# Side-chain changes in a minibinder against EACC1

The target was effector-associated constant component EACC1 from Streptomyces, possibly a single domain of it.

Target sequence: MEIVIRLDEPERAEEELRSLYTWLLSEPEFRRHVRLSLASSRAPEPGAQGDMIDVLSLVLGTSLNTGALALSIATWRSTRPRQITVTLERSDGRSVTVTATSPQEAQRAVESLLDNDPGDASGATS

Starting binder sequence: HVTIDVNNMDDRGVRRLYRAALRGISASSTGIRAFHRRQYLQLLPNVRRIRREREAAAARLGVPPN

The predicted pose of the binder on its target:
């Protein structure tokens, strides 16, 4: 199964993807069952910076599934101070989003309401 | 479409993810199962730490946790 991994922060995508790449390859059992490469999703243009890394491509062996990859990425994400959304796009068209907003988006919406609701401003003095 | 938010997970969410990771893996694949257990054992304390830090920050702001 082929999977493309992207981040929602293009400015820091290469740095974070290299970190994820190194982290995934540090696990011998994972390394034996996947093939990883850092790549550009854009076709290279002559004379341009053709090696801007914005995706991590991988092929899962039959011994692993997307849940296994998701667990590994969630673990890596839990070690990062940045709140970067990781999206896994499977070759069958389904996608998995890791370390971003699902119930968290509701929590961010609540914090936005606190910021937009001056009636609760007395609690936001700090 | 499935979303996993490490910043808002609890122990139950970590166990759900761990079970999903094991669901398609043969019982005879002992090395792969050991790998997932190591990932689970690393993720769980990190999720607990993140939740504790979030709750402490909410307490400083005077906002209820949850």
């Amino acid at each position: 199964m082929e999977i493309v991994i992207r981040l929602d922060e293009p400015e820091r995508a290469e740095e974070e993807l290299r970190s994820l790449y190194t982290w995934l390859l540090s696990e011998p059992e994972f390394r034996r069952h996947v093939r990883l490469s850092l790549a550009s999703s854009r076709a290279p243009e002559p004379g341009a910076q053709g090696d801007m890394i914005d995706v991590l491509s991988l092929v899962l062996g039959t011994s692993l599934n997307t849940g296994a990859l998701a667990l590994s990425i969630a673990t890596w994400r839990s070690t990062r101070p940045r709140q970067i959304t990781v999206t896994l796009e499977r070759s069958d068209g389904r996608s998995v989003t890791v370390t971003a907003t699902s119930p968290q988006e509701a929590q961010r919406a609540v914090e936005s309401l606190l910021d937009n609701d001056p009636g609760d401003a007395s609690g936001a003095t700090s | 479409h499935v979303t996993i938010d490490v910043n808002n997970m609890d122990d139950r969410g970590v166990r759900r993810l761990y079970r999903a990771a094991l669901r398609g893996i043969s019982a005879s694949s002992t090395g792969i199962r050991a790998f997932h257990r190591r990932q689970y054992l690393q993720l769980l304390p990190n999720v607990r730490r993140i939740r504790r830090e979030r709750e402490a920050a909410a307490a400083r702001l005077g906002v209820p946790p949850n």

All structures and effects on binding were computed rather than measured, reflecting how a structure prediction model judged each interface.

## 1. T3L+R54L

The mutant T3L+R54L was strongly disfavored by the calculation relative to the starting sequence. Thr3, in the binder's strand, had rested against target Thr97, while Arg54, in its second helix, had no lasting partner. The model could not place the mutant reliably. Losing a β-branched residue may have weakened the strand, but the two changes were not separated.

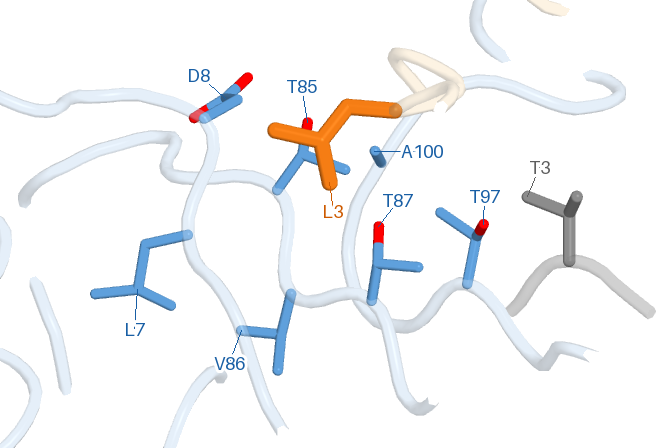
T3L is laid onto the parent pose near target Thr87 and Thr97, with the old side chain gray, the new one orange and target residues blue. In every panel, a dashed line is a polar contact in that particular model; some don't hold up in repeat predictions, and the text doesn't count them.

## 2. H1N+V2E

H1N+V2E was predicted to improve binding and became the parent sequence. Binder Asn1 kept the hydrogen bond that histidine had made to target Ser95 and also reached its backbone. Binder Glu2 gave up valine's packing against target Val96, but its backbone now paired with Ser95 as well as Thr97. Further along the binder, Val6 and Asn7 gained bonds to the backbones of target Thr99 and Thr101, respectively, while Asp5 left target Ala100. Longer strand pairing probably outweighed the lost packing.

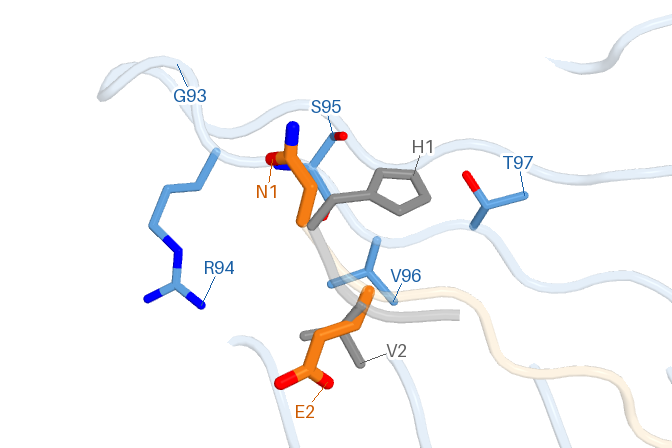
H1N and V2E are shown beside target Ser95, Val96 and Thr97.

## 3. V6Q+N8H+Q39H

For V6Q+N8H+Q39H, the predicted effect was negative. In the loop after the binder's strand, Gln6 hydrogen-bonded to target Ala74 and Arg77 but lost valine's backbone pairing with Thr99, and binder His8 met target Pro103. In the second helix, His39 exchanged contact with target Leu71 for Trp23 and a bond to Ser72. The binder shifted, losing links to target Asn65 and Ala70, so the new contacts may have cost it a better overall fit.

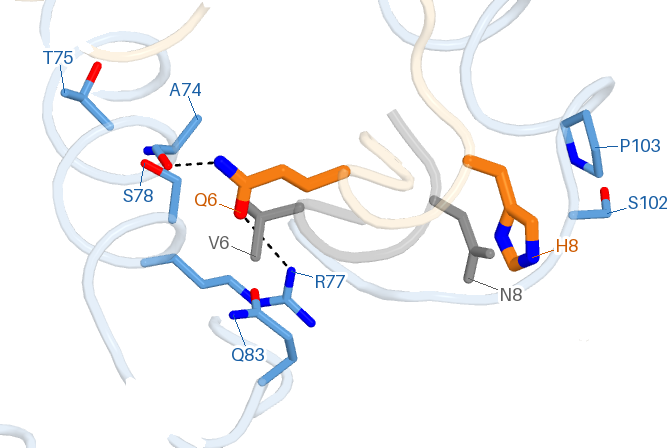
V6Q and N8H appear near target Ala74, Arg77 and Pro103, with the parent laid onto the new pose.

## 4. N1Q+E2Q+G31K

By the model, N1Q+E2Q+G31K was far less likely to bind. Binder Asn1 and Glu2 had tied the amino terminus to target Ser95 and Thr97, and Gly31, in the second helix, had grazed target Glu29. No dependable arrangement emerged, so the longer amide, the lost negative charge and the added lysine all remained possible causes.

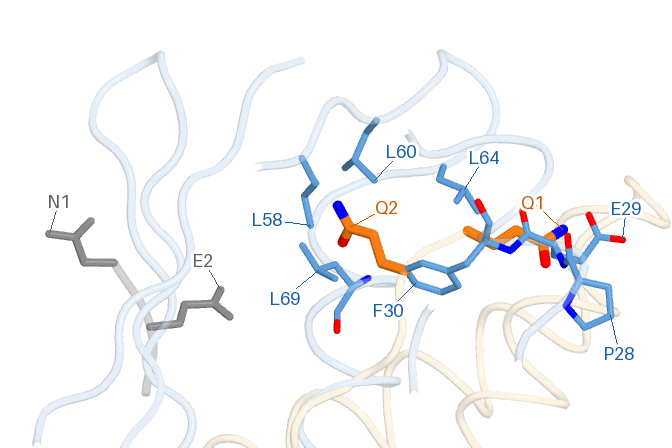
N1Q and E2Q are overlaid on the parent pose, with target Glu29, Phe30 and Leu64 drawn.

## 5. N1H+Q39L

N1H+Q39L was predicted to impair binding severely, and its position on the target was uncertain. Binder Gln39 had lain against target Leu71, Ser72 and Thr75 and hydrogen-bonded to Thr75, which a leucine side chain cannot do. Removing a polar group there may have mattered, although the return to His1 also put the bond to the backbone of target Ser95 at risk.

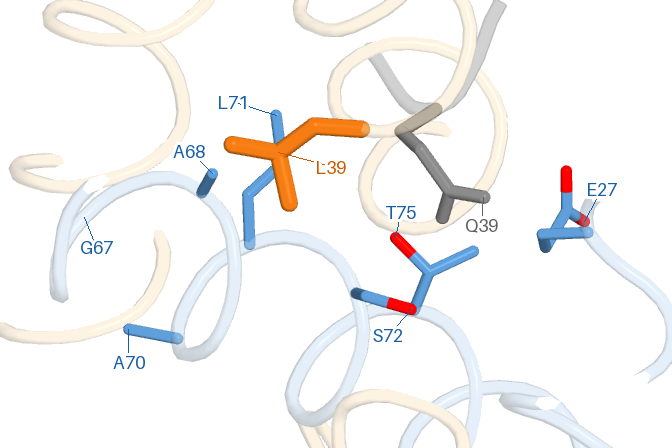
Q39L is placed on the parent pose among target Leu71, Ser72 and Thr75.

## 6. E2T+I32K

The calculation heavily disfavored E2T+I32K. Binder Glu2 had paired with the target strand through its backbone, which threonine could in principle also do, while Ile32, early in the second helix, had leaned on target Ser63. A charged lysine may have suited that site poorly, but no trustworthy complex was obtained to support this reading.

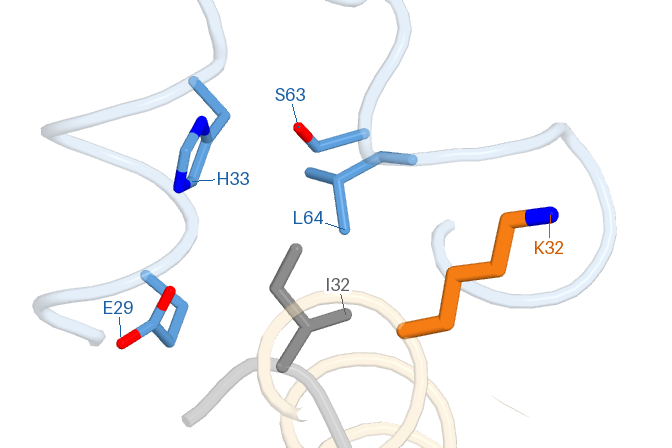
I32K is superimposed on the parent pose near target His33 and Ser63.

## 7. L43I+V63A

L43I+V63A had a large negative predicted effect and gave no settled binding mode. Leu43, in the binder's second helix, had fitted against target Ala74 and Thr75, whereas Val63, in its tail, had no persistent contact. Isoleucine branches closer to the backbone and is less suited to helices, making position 43 the likelier, though unproven, cause.

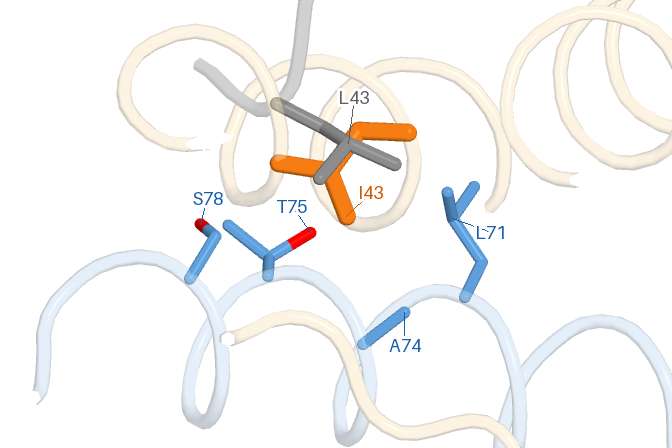
L43I is set on the parent pose beside target Ala74 and Thr75.

## 8. N8H

The single change N8H was favored by the calculation and was carried forward. Both asparagine and histidine at this binder loop position only brushed target Thr101, so the contacts did not explain the gain. The result did suggest that the penalty in mutant 3 had arisen from its other changes or from the combination.

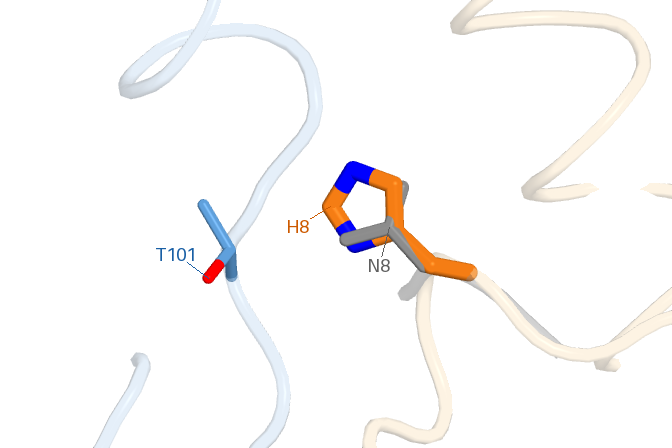
N8H is shown near target Thr101, with the parent laid onto the new pose.

## 9. N1Q+L17Y+Q39T

N1Q+L17Y+Q39T was predicted to impair binding greatly, and the model found no convincing placement. Leu17, in the binder's first helix, had nestled against target Ala70 and Leu71, where tyrosine may have been too bulky. The mutant also replaced the binder residues bonded to target Ser95 and Thr75, so no one change could be blamed.

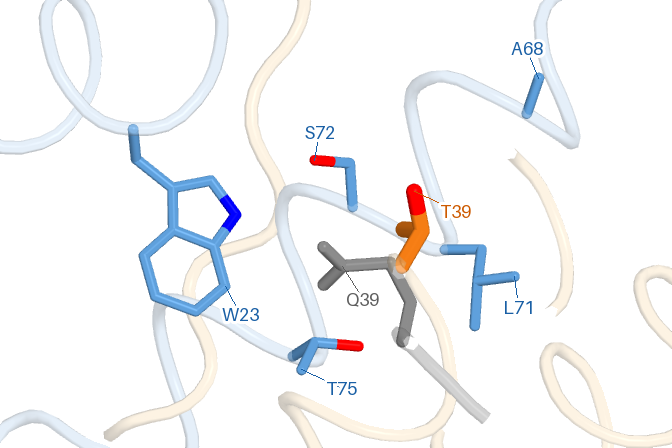
Q39T is laid onto the parent pose near target Leu71, Ser72 and Thr75.

## 10. F35M

With F35M alone, the design was much less likely to bind, by the model. Phe35, in the binder's second helix, had lain against target Glu27, and the methionine's contacts could not be assigned reliably. Since both side chains are hydrophobic, the ring's flat, rigid shape was probably what mattered.

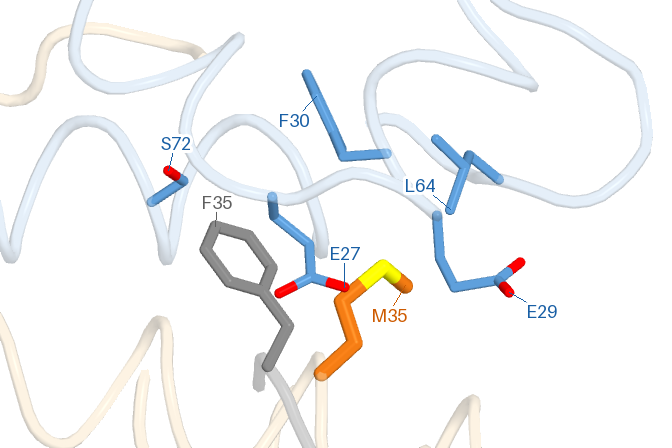
F35M is overlaid on the parent pose beside target Glu27, Phe30 and Ser72.

## 11. N1S+D10T

The predicted effect of N1S+D10T was positive, and this mutant became the parent sequence. Binder Ser1 made only glancing contact with target Ser95, giving up asparagine's hydrogen bonds, and loop position 10 had no regular partner before or after. The contacts did not account for the improvement, which might have reflected the loop's conformation or charge.

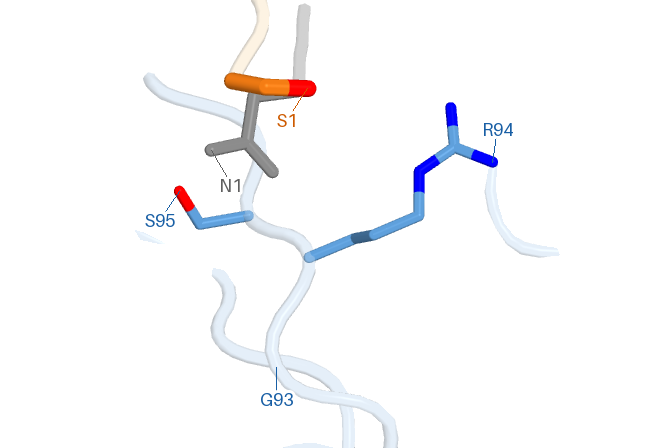
N1S is shown with target Gly93, Arg94 and Ser95.

## 12. N46S+V63Y

N46S+V63Y was sharply disfavored by the calculation. Asn46, in the binder's second helix, had both pressed against and hydrogen-bonded to target Ser78, which the shorter serine scarcely reached. Binder position 63 had no consistent contact in either form, so the loss at Ser78 was the more plausible explanation, although it was not tested alone.

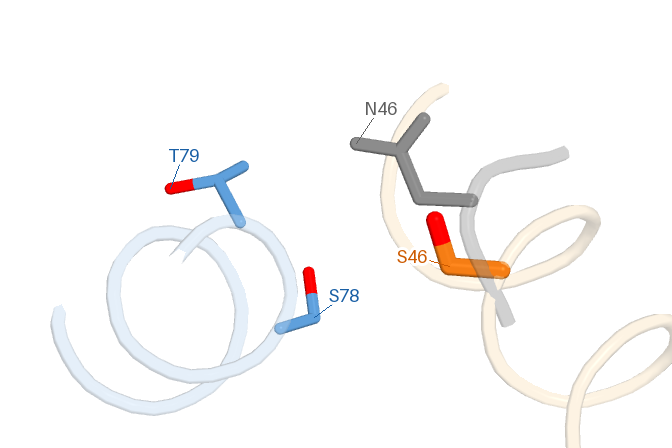
N46S appears next to target Ser78 and Thr79.

## 13. S1N+I25V+Q39N

By the model, S1N+I25V+Q39N was more likely to bind, and all three changes entered the parent sequence. Binder Asn1 recovered its hydrogen bonds to target Ser95, while loop residue Val25, like isoleucine, only skimmed target Ser63. Binder Asn39 stayed against target Leu71, Ser72 and Thr75, losing glutamine's side-chain bond to Thr75 but retaining the backbone one. The restored terminal bonds may have helped, with the shorter amide at least tolerated.

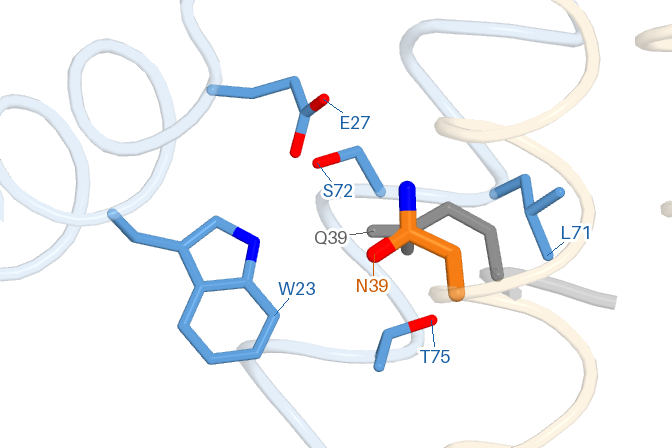
Q39N is shown among target Trp23, Leu71, Ser72 and Thr75.

## 14. I4V+Y40G

For I4V+Y40G, the predicted effect was strongly negative, with no well-defined complex. Binder Ile4 had paired with the backbones of target Thr97 and Thr99 while its side chain covered Val98, which the smaller valine might do less well. Binder Tyr40 had made only marginal contact with target Leu71, but glycine there could have destabilized the second helix.

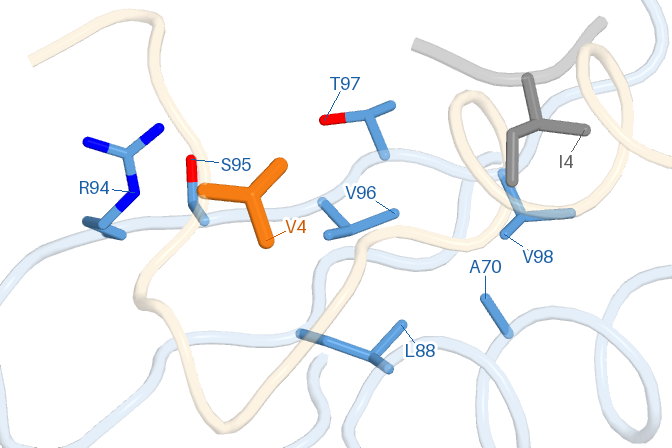
I4V is placed on the parent pose near target Val96, Thr97 and Val98.

## 15. G31Y+N39L

G31Y+N39L was predicted to impair binding markedly and could not be positioned with confidence. Tyrosine added bulk where binder Gly31 had just reached target Glu29. Leucine, though similar in shape to binder Asn39, offered no polar group to the neighboring hydroxyls of target Ser72 and Thr75. Either change could have been responsible.

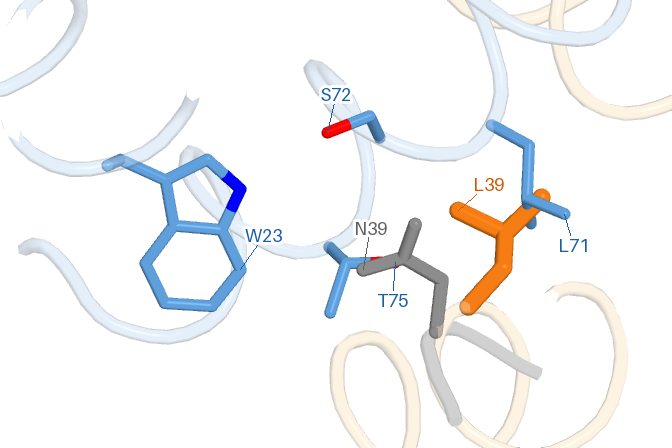
N39L is superimposed on the parent pose beside target Leu71, Ser72 and Thr75.

## 16. N1Q+N39L

The calculation strongly disfavored N1Q+N39L and left its binding geometry unresolved. Binder Asn1 had bonded to target Ser95, and binder Asn39 had sat against the target helix around Ser72. Leu39 had now fared badly alongside three different changes, suggesting a poor match, but every mutant containing Gln1 had fared badly too.

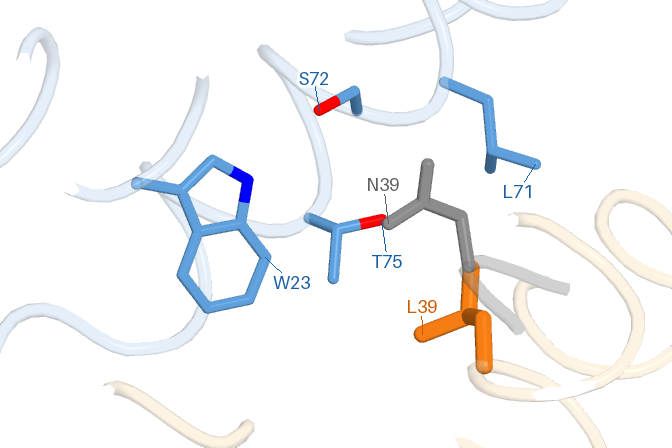
N39L is drawn with target Trp23, Leu71, Ser72 and Thr75.

## 17. N1H+N46M

N1H+N46M made binding far less likely, by the model, and the binder moved on the target. Its His1 bonded to target Ser95 and Thr97 but no longer to the Ser95 backbone. Binder Met46 still touched target Ser78, without asparagine's hydrogen bond. Together with mutant 12, this suggested that the bond to Ser78 was valuable.

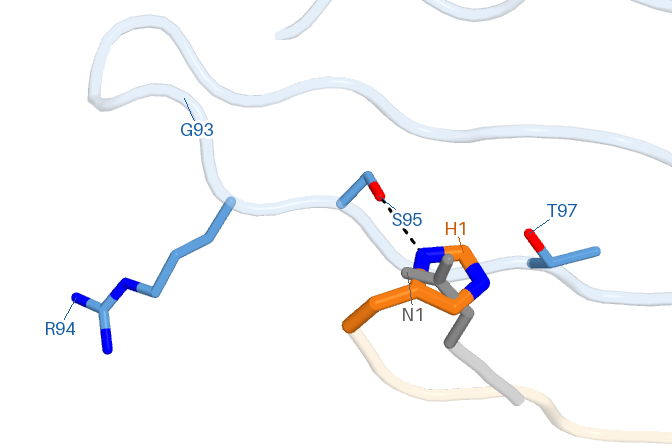
N1H is shown beside target Ser95 and Thr97.

## 18. I4N+D5T+N7W

I4N+D5T+N7W was predicted to impair binding severely, and no credible pose resulted. Binder Ile4 had supplied a nonpolar partner for target Val98, while binder Asp5 and Asn7 had formed hydrogen bonds around target Ala100 and Thr101. A polar residue in the strand, a lost carboxylate and a bulky indole could each have disturbed this closely fitted segment.

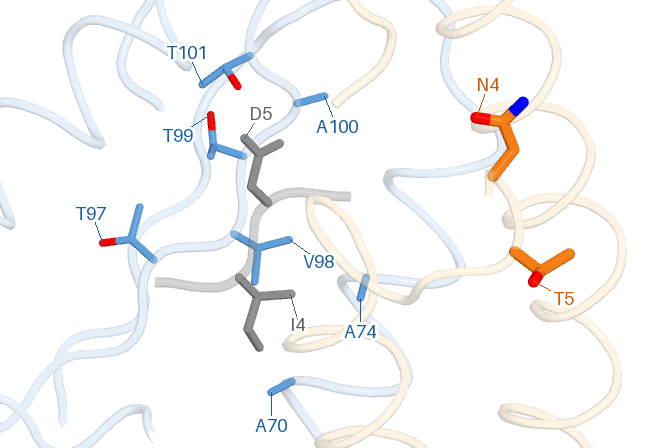
I4N and D5T are laid onto the parent pose near target Val98, Thr99 and Thr101.

## What the predictions favored

The best design was mutant 13, which carried H1N+V2E+N8H+D10T+I25V+Q39N relative to the start. By the model, it was far more likely to bind than the starting sequence, and its interface was predicted with confidence.

Final binder sequence: NETIDVNHMTDRGVRRLYRAALRGVSASSTGIRAFHRRNYLQLLPNVRRIRREREAAAARLGVPPN

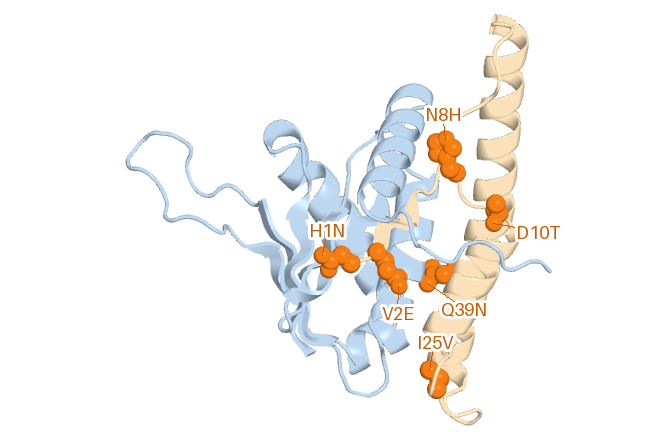
The final complex is shown with the target pale blue, the binder pale orange and the side chains that differ from the start as orange spheres.

The predictions favored a binder strand paired along target Ser95 to Thr99, with nonpolar Ile4 against target Val98 and Val6 continuing the pairing. Polar binder residues flanked it: Asn1 at target Ser95, where serine was also tolerated, and Asp5, Asn7 and His8 around target Thr101. N8H was the only favorable change tested alone.

On the binder's helices, the favored design placed Leu17, Ala21 and Leu43 against the target helix from Ala68 to Thr75, Ile32 near target His33 and Ser63, and aromatic Phe35 by target Glu27 and Phe30. Binder Arg38 formed a salt bridge with that glutamate, and amides at binder positions 39 and 46 faced target Thr75 and Ser78.

The clearest change to avoid was replacing the Phe35 ring with methionine. The predictions also weighed against Gln1, Gln6, Leu39, a smaller or polar residue at position 4, tyrosine at 17, lysine at 32, isoleucine at 43 and loss of the amide at 46, although each of these binder changes was seen only in combination with others.